Biochemist: The target is plastocyanin from Burkholderiaceae: MSWHAANLRRRGGPRIGPAWLAGALLASVCFAATVDASASPRTYVVSIEGMRFDPPRLTVHRGDKVVWTNRDPFPHTVSASSHAFDSRSIAANASWTHVVRRSGSYPYLCRFHPTMQGTLTVQ

The starting nanobody, numbered sequentially along its chain, is: QLQLVESGGGLVQAGGSMRLSCAASGSVAGYEVGWHRQAPGKQRELVAAIYKGHTYYDDSVKGRFTISRDNTKNTVYLQMNSLKVEDTAVYYCARHSMSDDGDVYWGQGTQVTVSS

Here is the predicted structure of the unmutated complex.
């Protein structure tokens, strides 16, 4: 009986993971569900294509990573209006990774194309 | 300091054509150059852009507007055909800095007025 189930991306410490036994009542949520308040970090991808951010609105949690991947032949930026983050120029076919650290709502835009807008919400 | 000077604007009847020019005091080769417009009471919007042989057009102008570049004259053009009253705006040329600061150089703008 193997639990491979979707390994949490971040574990709540090394004491998770003893081999369980037989208990067939294994609602997959129940045994892994003593999740502490900090879930394992996730990685999200925002595509930049056609002068748009996709998804244009994204909600993540503190500690997560967000990767903006530029699929346009034009350079773009990911620049928060609050100045909380600024990728600088992201060249065609390049990516920029941001690790979110503080809760909040972060409207952002491309400084080269100010009508390209998105919102990153960090919980 | 890079300077951009737009010209070619004026008054034109709906259905007509007009060509805007953006003369740069430095190179436009290898840079993104865009045409933006701002109508009264509206935000400035990207109309068309050119970069390394790639072009972009806003949906409102596709098939009617054409951006082109002459690197030997450091000039970017916007050919505007089948003009509509809603194309009335101040048109601005912009060139992106090559620096990681992401600076954009703007021209002073040229007025385009489309009468019905």
């Amino acid at each position: 009986m193997s639990w491979h189930a979707a390994n949490l991306r971040r574990r709540g410490g090394p004491r998770i993971g003893p081999a369980w036994l037989a208990g067939a009542l294994l609602a997959s949520v129940c045994f892994a569900a003593t999740v502490d308040a900090s879930a394992s970090p996730r990685t999200y991808v925002v595509s930049i294509e056609g002068m748009r951010f996709d998804p244009p609105r994204l909600t993540v949690h503190r500690g997560d990573k967000v990767v903006w991947t530029n699929r346009d032949p034009f350079p773009h930026t990911v620049s928060a209006s609050s100045h909380a983050f600024d990728s600088r120029s992201i060249a065609a076919n390049a990516s920029w990774t941001h690790v979110v650290r503080r809760s909040g709502s972060y409207p952002y835009l491309c400084r080269f194309h100010p009508t390209m807008q998105g919102t990153l919400t960090v919980q | 300091q890079l300077q951009l000077v737009e010209s070619g604007g004026g008054l034109v009847q709906a259905g007509g054509s007009m060509r805007l020019s953006c003369a740069a005091s430095g190179s436009v080769a290898g840079y993104e150059v865009g045409w933006h417009r701002q109508a009264p009471g509206k935000q400035r919007e990207l109309v068309a852009a050119i970069y390394k042989g790639h072009t972009y057009y806003d949906d409102s102008v596709k098939g009617r507007f054409t951006i082109s570049r002459d690197n030997t004259k450091n000039t970017v053009y916007l050919q505007m055909n089948s003009l509509k009253v809603e194309d009335t705006a101040v048109y601005y040329c912009a060139r992106h800095s090559m620096s990681d600061d992401g600076d954009v150089y703007w021209g002073q703008g040229t007025q385009v007025t489309v009468s019905s």

All structures and outcomes here are computed, not measured.

What happens with H54Y and Y56M in the binder's CDR2, where His54 touches target Pro73 and Phe74, and Tyr56 touches target Met51 and Phe74?

Structural biologist: Predicted affinity is lower than for the starting design, which stays. The binder cannot be placed reliably, so contacts offer no explanation.

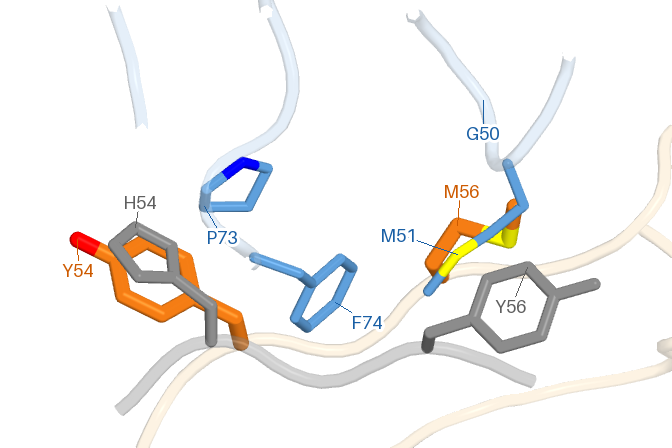
Y56M and H54Y appear by target Met51, Pro73 and Phe74, with old side chains gray, new ones orange and target residues blue. These views use one predicted model apiece and draw its polar contacts as dashes; only those that persist from model to model count as bonds in the text.

Biochemist: What about Y56W with Y51V? Binder Tyr51, also in CDR2, lies against target Pro73, Phe74 and Pro75.

Structural biologist: The predicted effect is neutral, and neither is kept. Trp56 retains tyrosine's partners, while Val51 misses target Pro75 and binder His54 leaves Phe74. A larger aromatic seems tolerable at 56.

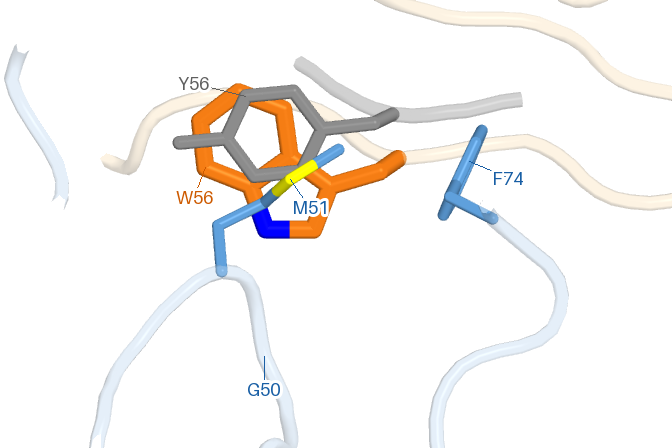
Y56W is shown with target Gly50, Met51 and Phe74.

Biochemist: In CDR1, Glu32 touches target Phe74 and hydrogen-bonds to His113. What does E32R do?

Structural biologist: It brings a large predicted loss and is dropped. No dependable pose emerges, but a long, positive side chain may be a poor substitute for an acceptor beside that histidine.

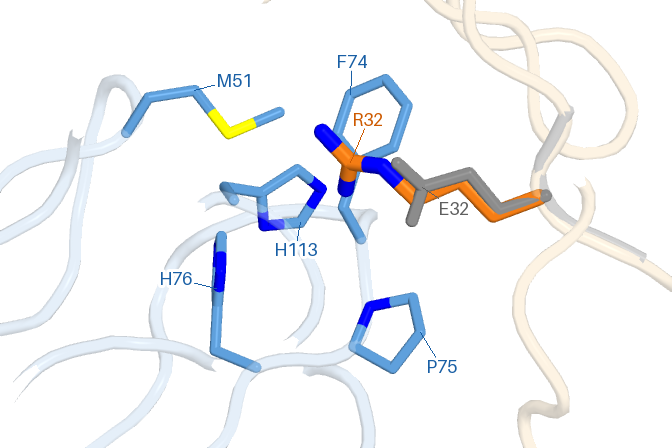
E32R is overlaid on the earlier design's pose near target Phe74, Pro75 and His113.

Biochemist: And Y51K with D100N? Tyr51 covers target Pro73 through Pro75, and Asp100 in CDR3 meets target Arg88.

Structural biologist: Predicted affinity is about the same, so the starting design remains. Lys51 touches target Phe74 and Pro75, Asn100 hydrogen-bonds to the backbone of target Ser89, and binder His54 leaves Phe74. Lysine's carbon chain may partly replace the ring.

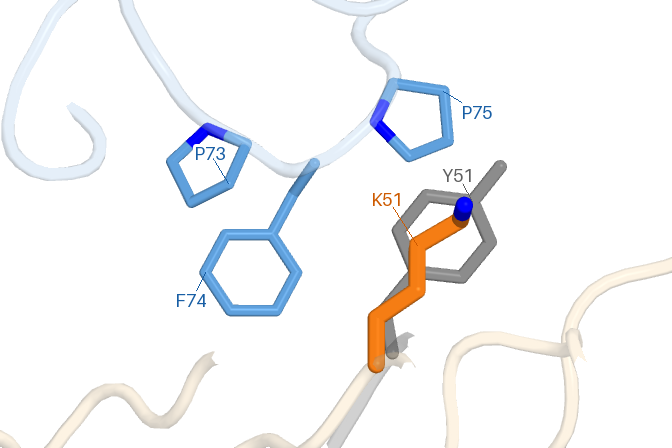
Y51K is shown beside target Pro73, Phe74 and Pro75.

Biochemist: How do Y56F and V104I fare? Tyr56 rests on target Met51 and Phe74, and CDR3's Val104 on target Phe112.

Structural biologist: This design is superior by the score, and both changes carry forward. Phe56 adds target Gly50, Ile104 shifts to target Pro114, and binder Met98 gains target Pro75 and Phe112, though some other contacts go. Better nonpolar packing is plausible, but neither change can be credited alone.

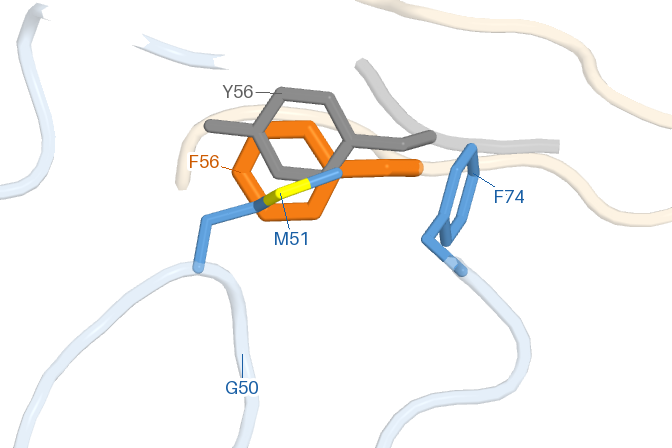
Y56F appears with target Gly50, Met51 and Phe74.

Biochemist: What of E32Y with M98I, given Glu32's contacts with target Phe74 and His113, and Met98's with Pro75 and Phe112?

Structural biologist: The pair is expected to reduce affinity sharply and is discarded. Tyr32 keeps both partners and the hydrogen bond, but Ile98 has no stable contact, and binder Phe56 loses Gly50. Lost packing, lost charge or both could be responsible.

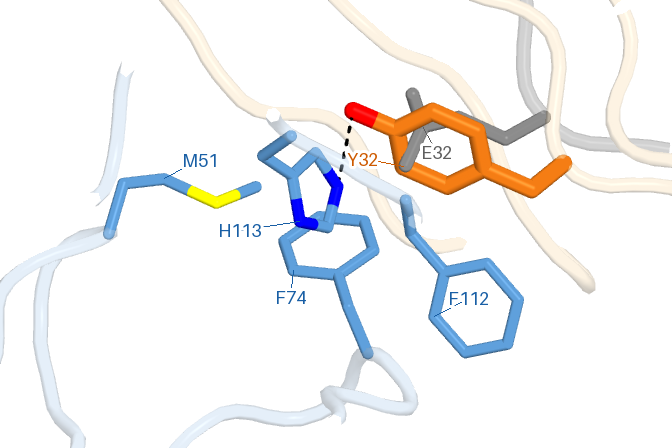
E32Y is drawn among target Met51, Phe74, Phe112 and His113.

Biochemist: Binder Phe56 sits against target Gly50, Met51 and Phe74. What about F56L alone?

Structural biologist: Predicted affinity is far lower, so Phe56 stays. Leucine reaches the same residues, although binder His96 stops packing against target Phe112. The contacts hardly explain so large a loss; perhaps a flat ring fits this surface more closely.

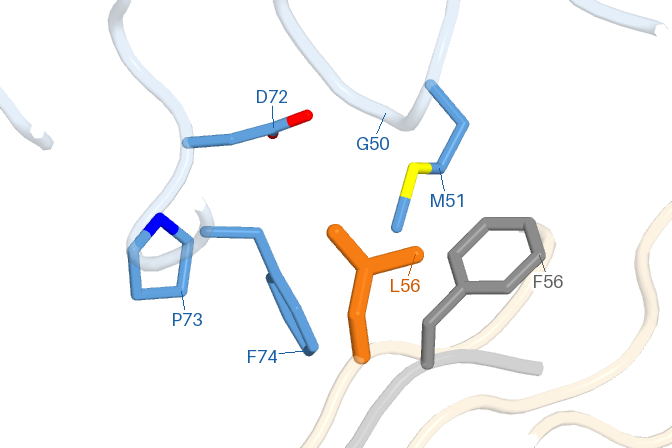
F56L is shown near target Gly50, Met51 and Phe74.

Biochemist: And M98H, where CDR3's methionine spans target Pro75 and Phe112?

Structural biologist: That is a predicted gain, giving the best design so far. His98 keeps both partners, and its ring may fit them better than a flexible chain. The gain comes despite losses elsewhere, including binder Asp100's salt bridge to target Arg111.

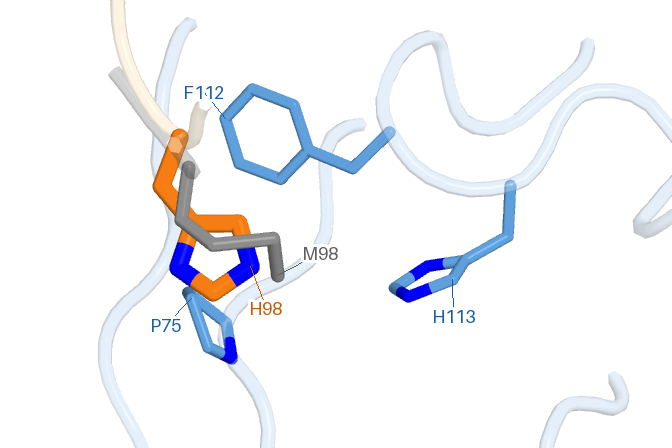
M98H appears beside target Pro75, Phe112 and His113.

Biochemist: What follows from S99D and I104V? Binder Ser99 grazes target Arg111 and Phe112, while Ile104 contacts target Pro114.

Structural biologist: The predicted effect is negative, and both are dropped. Asp99 stays peripheral, while Val104 loses Pro114 and only brushes Arg111. Shorter reach may matter, though the added charge could too.

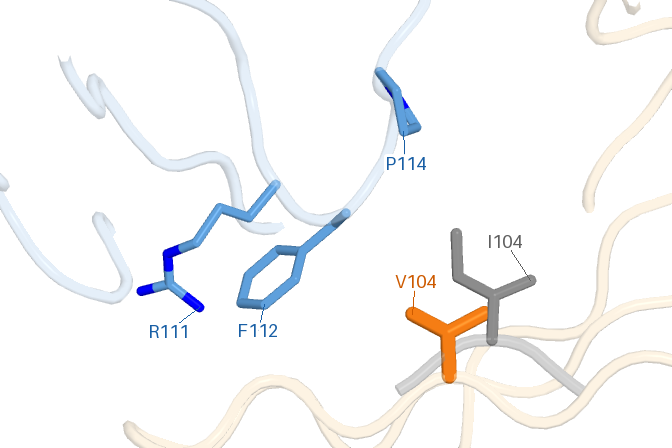
I104V is shown with target Arg111, Phe112 and Pro114.

Biochemist: Suppose E32Q and I104T replace the glutamate bonded to target His113 and the isoleucine on target Pro114?

Structural biologist: The result is far inferior by the score and is set aside. Gln32 still bonds to His113 and adds a bond to target Pro75's backbone, while Thr104 bonds to target Arg111's backbone. However, binder His98 loses both packing partners, and binder Asp59 loses its salt bridge to target Arg52. The new hydrogen bonds apparently cannot compensate.

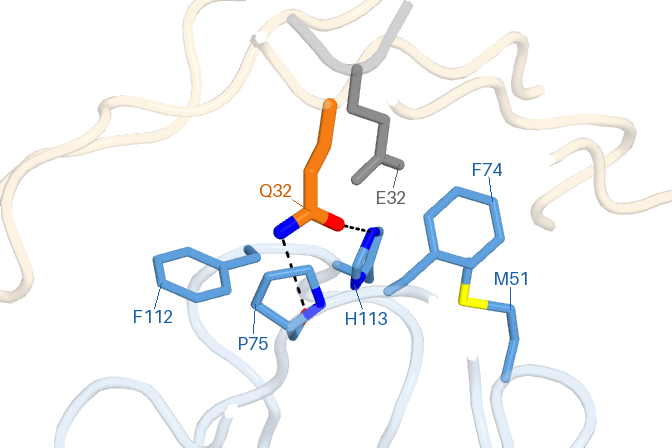
E32Q is drawn near target Phe74, Pro75 and His113.

Biochemist: How about T55F and G102F? Binder Thr55 skims target Phe74, and Gly102 scarcely meets target Arg111 and Phe112.

Structural biologist: Predicted affinity holds level, and neither is adopted. Phe55 remains marginal. Phe102 settles against Arg111 and Phe112, but binder Asp100 loses its backbone hydrogen bond to Arg111, possibly an even trade.

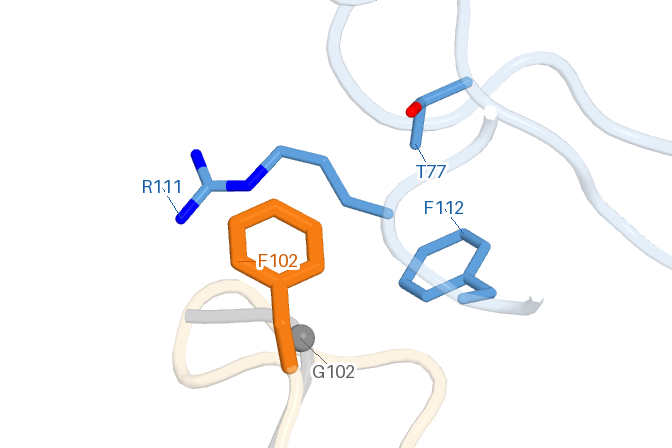
G102F appears with target Thr77, Arg111 and Phe112.

Biochemist: Binder Tyr51 now contacts target Phe74 and Pro75. What does Y51F do?

Structural biologist: The designs are comparable by the score, so tyrosine stays. Phe51 keeps both contacts, suggesting that the hydroxyl contributes little.

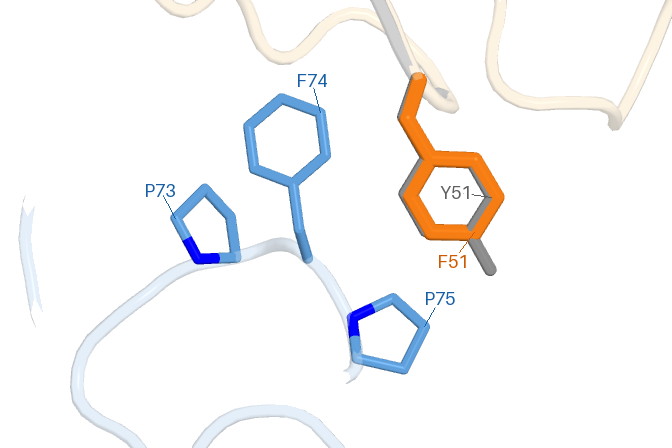
Y51F is shown by target Pro73, Phe74 and Pro75.

Biochemist: And Y51N with G102S, changing that same tyrosine and the glycine at the edge of target Arg111 and Phe112?

Structural biologist: The predicted loss is large, and neither is kept. Asn51 retains target Phe74 and bonds to Pro73's backbone but loses Pro75. Ser102 touches target Arg88 and bonds to Arg111. Position 51 may need nonpolar surface, which valine, lysine and phenylalanine all supply, though the serine and several shifts elsewhere cloud that reading.

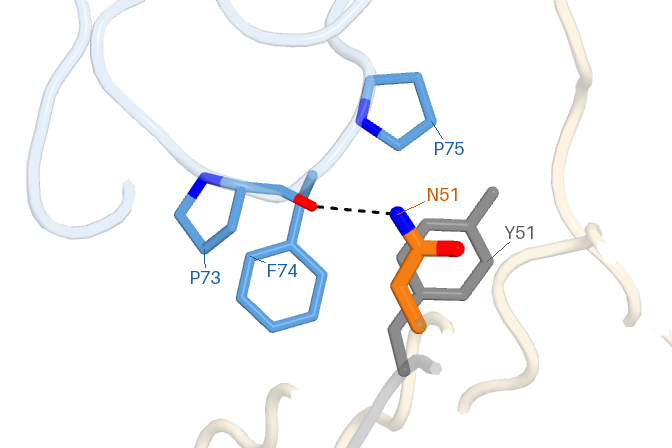
Y51N is drawn beside target Pro73, Phe74 and Pro75.

Biochemist: What about E32I with H98Q? Glu32 engages target Phe74 and His113, and His98 bridges target Pro75 and Phe112.

Structural biologist: They are expected to reduce affinity, so the best design so far stands. Ile32 touches all four residues but cannot make the His113 hydrogen bond. Gln98 keeps Phe112, loses Pro75 and bonds through its backbone to target Ser89. Extra packing may not make up for the missing carboxylate or ring.

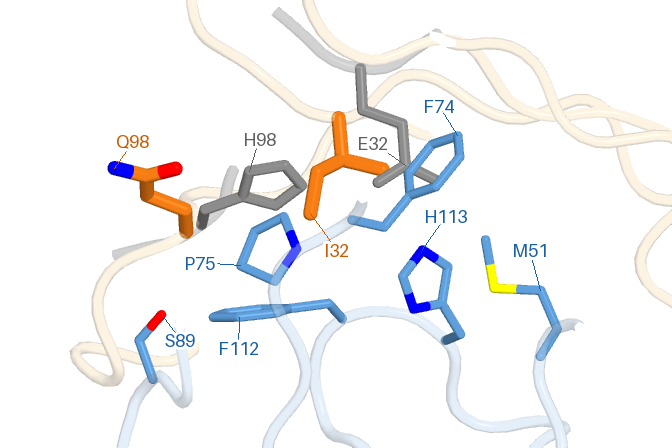
E32I and H98Q appear among target Phe74, Pro75, Ser89, Phe112 and His113.

Biochemist: In CDR3, His96 hydrogen-bonds to the backbone of target Phe112, a residue that Ser97 just brushes. What do H96V and S97D do?

Structural biologist: Predicted affinity is higher, and both carry forward. Val96 and binder Ile104 now pack against Phe112, while Asp97 stays peripheral and binder Asp59 loses its salt bridge to Arg52. Nonpolar packing around Phe112 is a likely reason, though Asp97 may contribute.

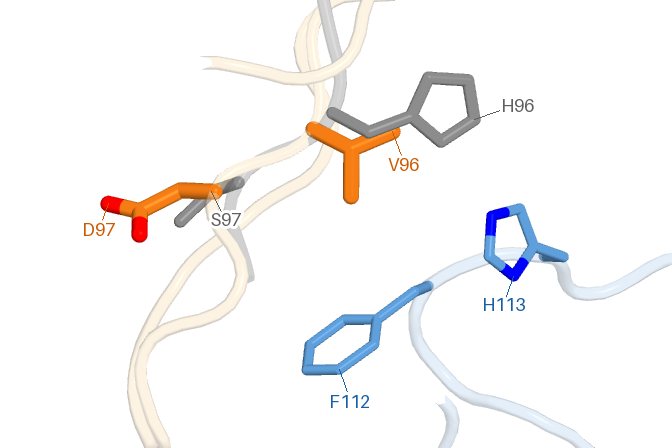
H96V and S97D are shown with target Phe112 and His113.

Biochemist: And Y51H with I104L? Tyr51 lies on target Phe74 and Pro75, and Ile104 on target Phe112 and Pro114.

Structural biologist: There is little predicted difference, so neither is retained. His51 keeps only Phe74 and Leu104 only Pro114, while binder His54 regains Phe74, perhaps offsetting the losses.

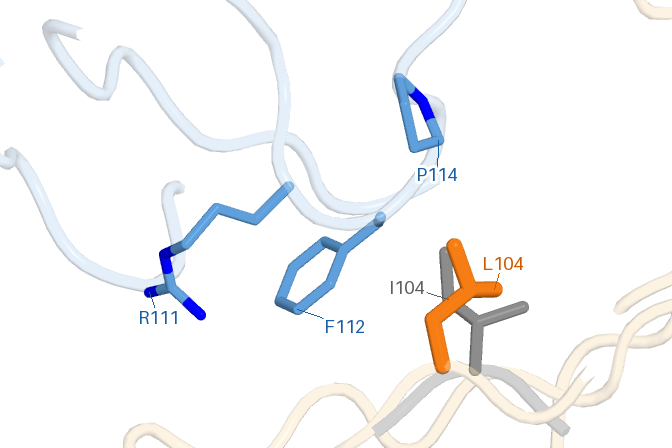
I104L appears near target Arg111, Phe112 and Pro114.

Biochemist: Which design is best overall?

Structural biologist: The one carrying Y56F, H96V, S97D, M98H and V104I. Its modelled interface is confident, and its predicted affinity is far higher than at the start. Its sequence is: QLQLVESGGGLVQAGGSMRLSCAASGSVAGYEVGWHRQAPGKQRELVAAIYKGHTFYDDSVKGRFTISRDNTKNTVYLQMNSLKVEDTAVYYCARVDHSDDGDIYWGQGTQVTVSS

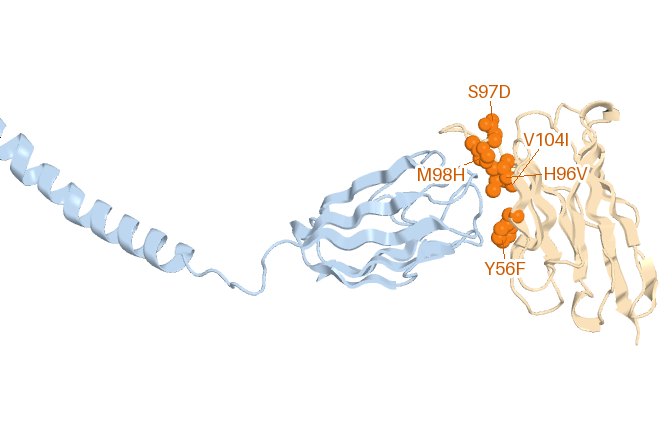
The final complex shows the target in pale blue, the binder in pale orange and the changed side chains as orange spheres.

Biochemist: What does this target want from a binder?

Structural biologist: The predictions favor covering two largely nonpolar loop patches on the target, one around Met51, Phe74 and Pro75, the other around Phe112 and Pro114. On the binder, they favor phenylalanine at 56 against the first, histidine at 98 bridging the two, and glutamate at 32 bonded to target His113. Valine at 96 and isoleucine at 104 seem to suit the second patch, although each arrives with another change. Position 51 tolerates a range of side chains with a ring or some hydrocarbon surface.

The predictions argue most directly against arginine at 32 and leucine at 56. Paired changes also caution against other replacements of Glu32, isoleucine or glutamine at 98, asparagine at 51 and shorter side chains at 104. Extra hydrogen bonds are not favored when they come at the cost of packing on these patches.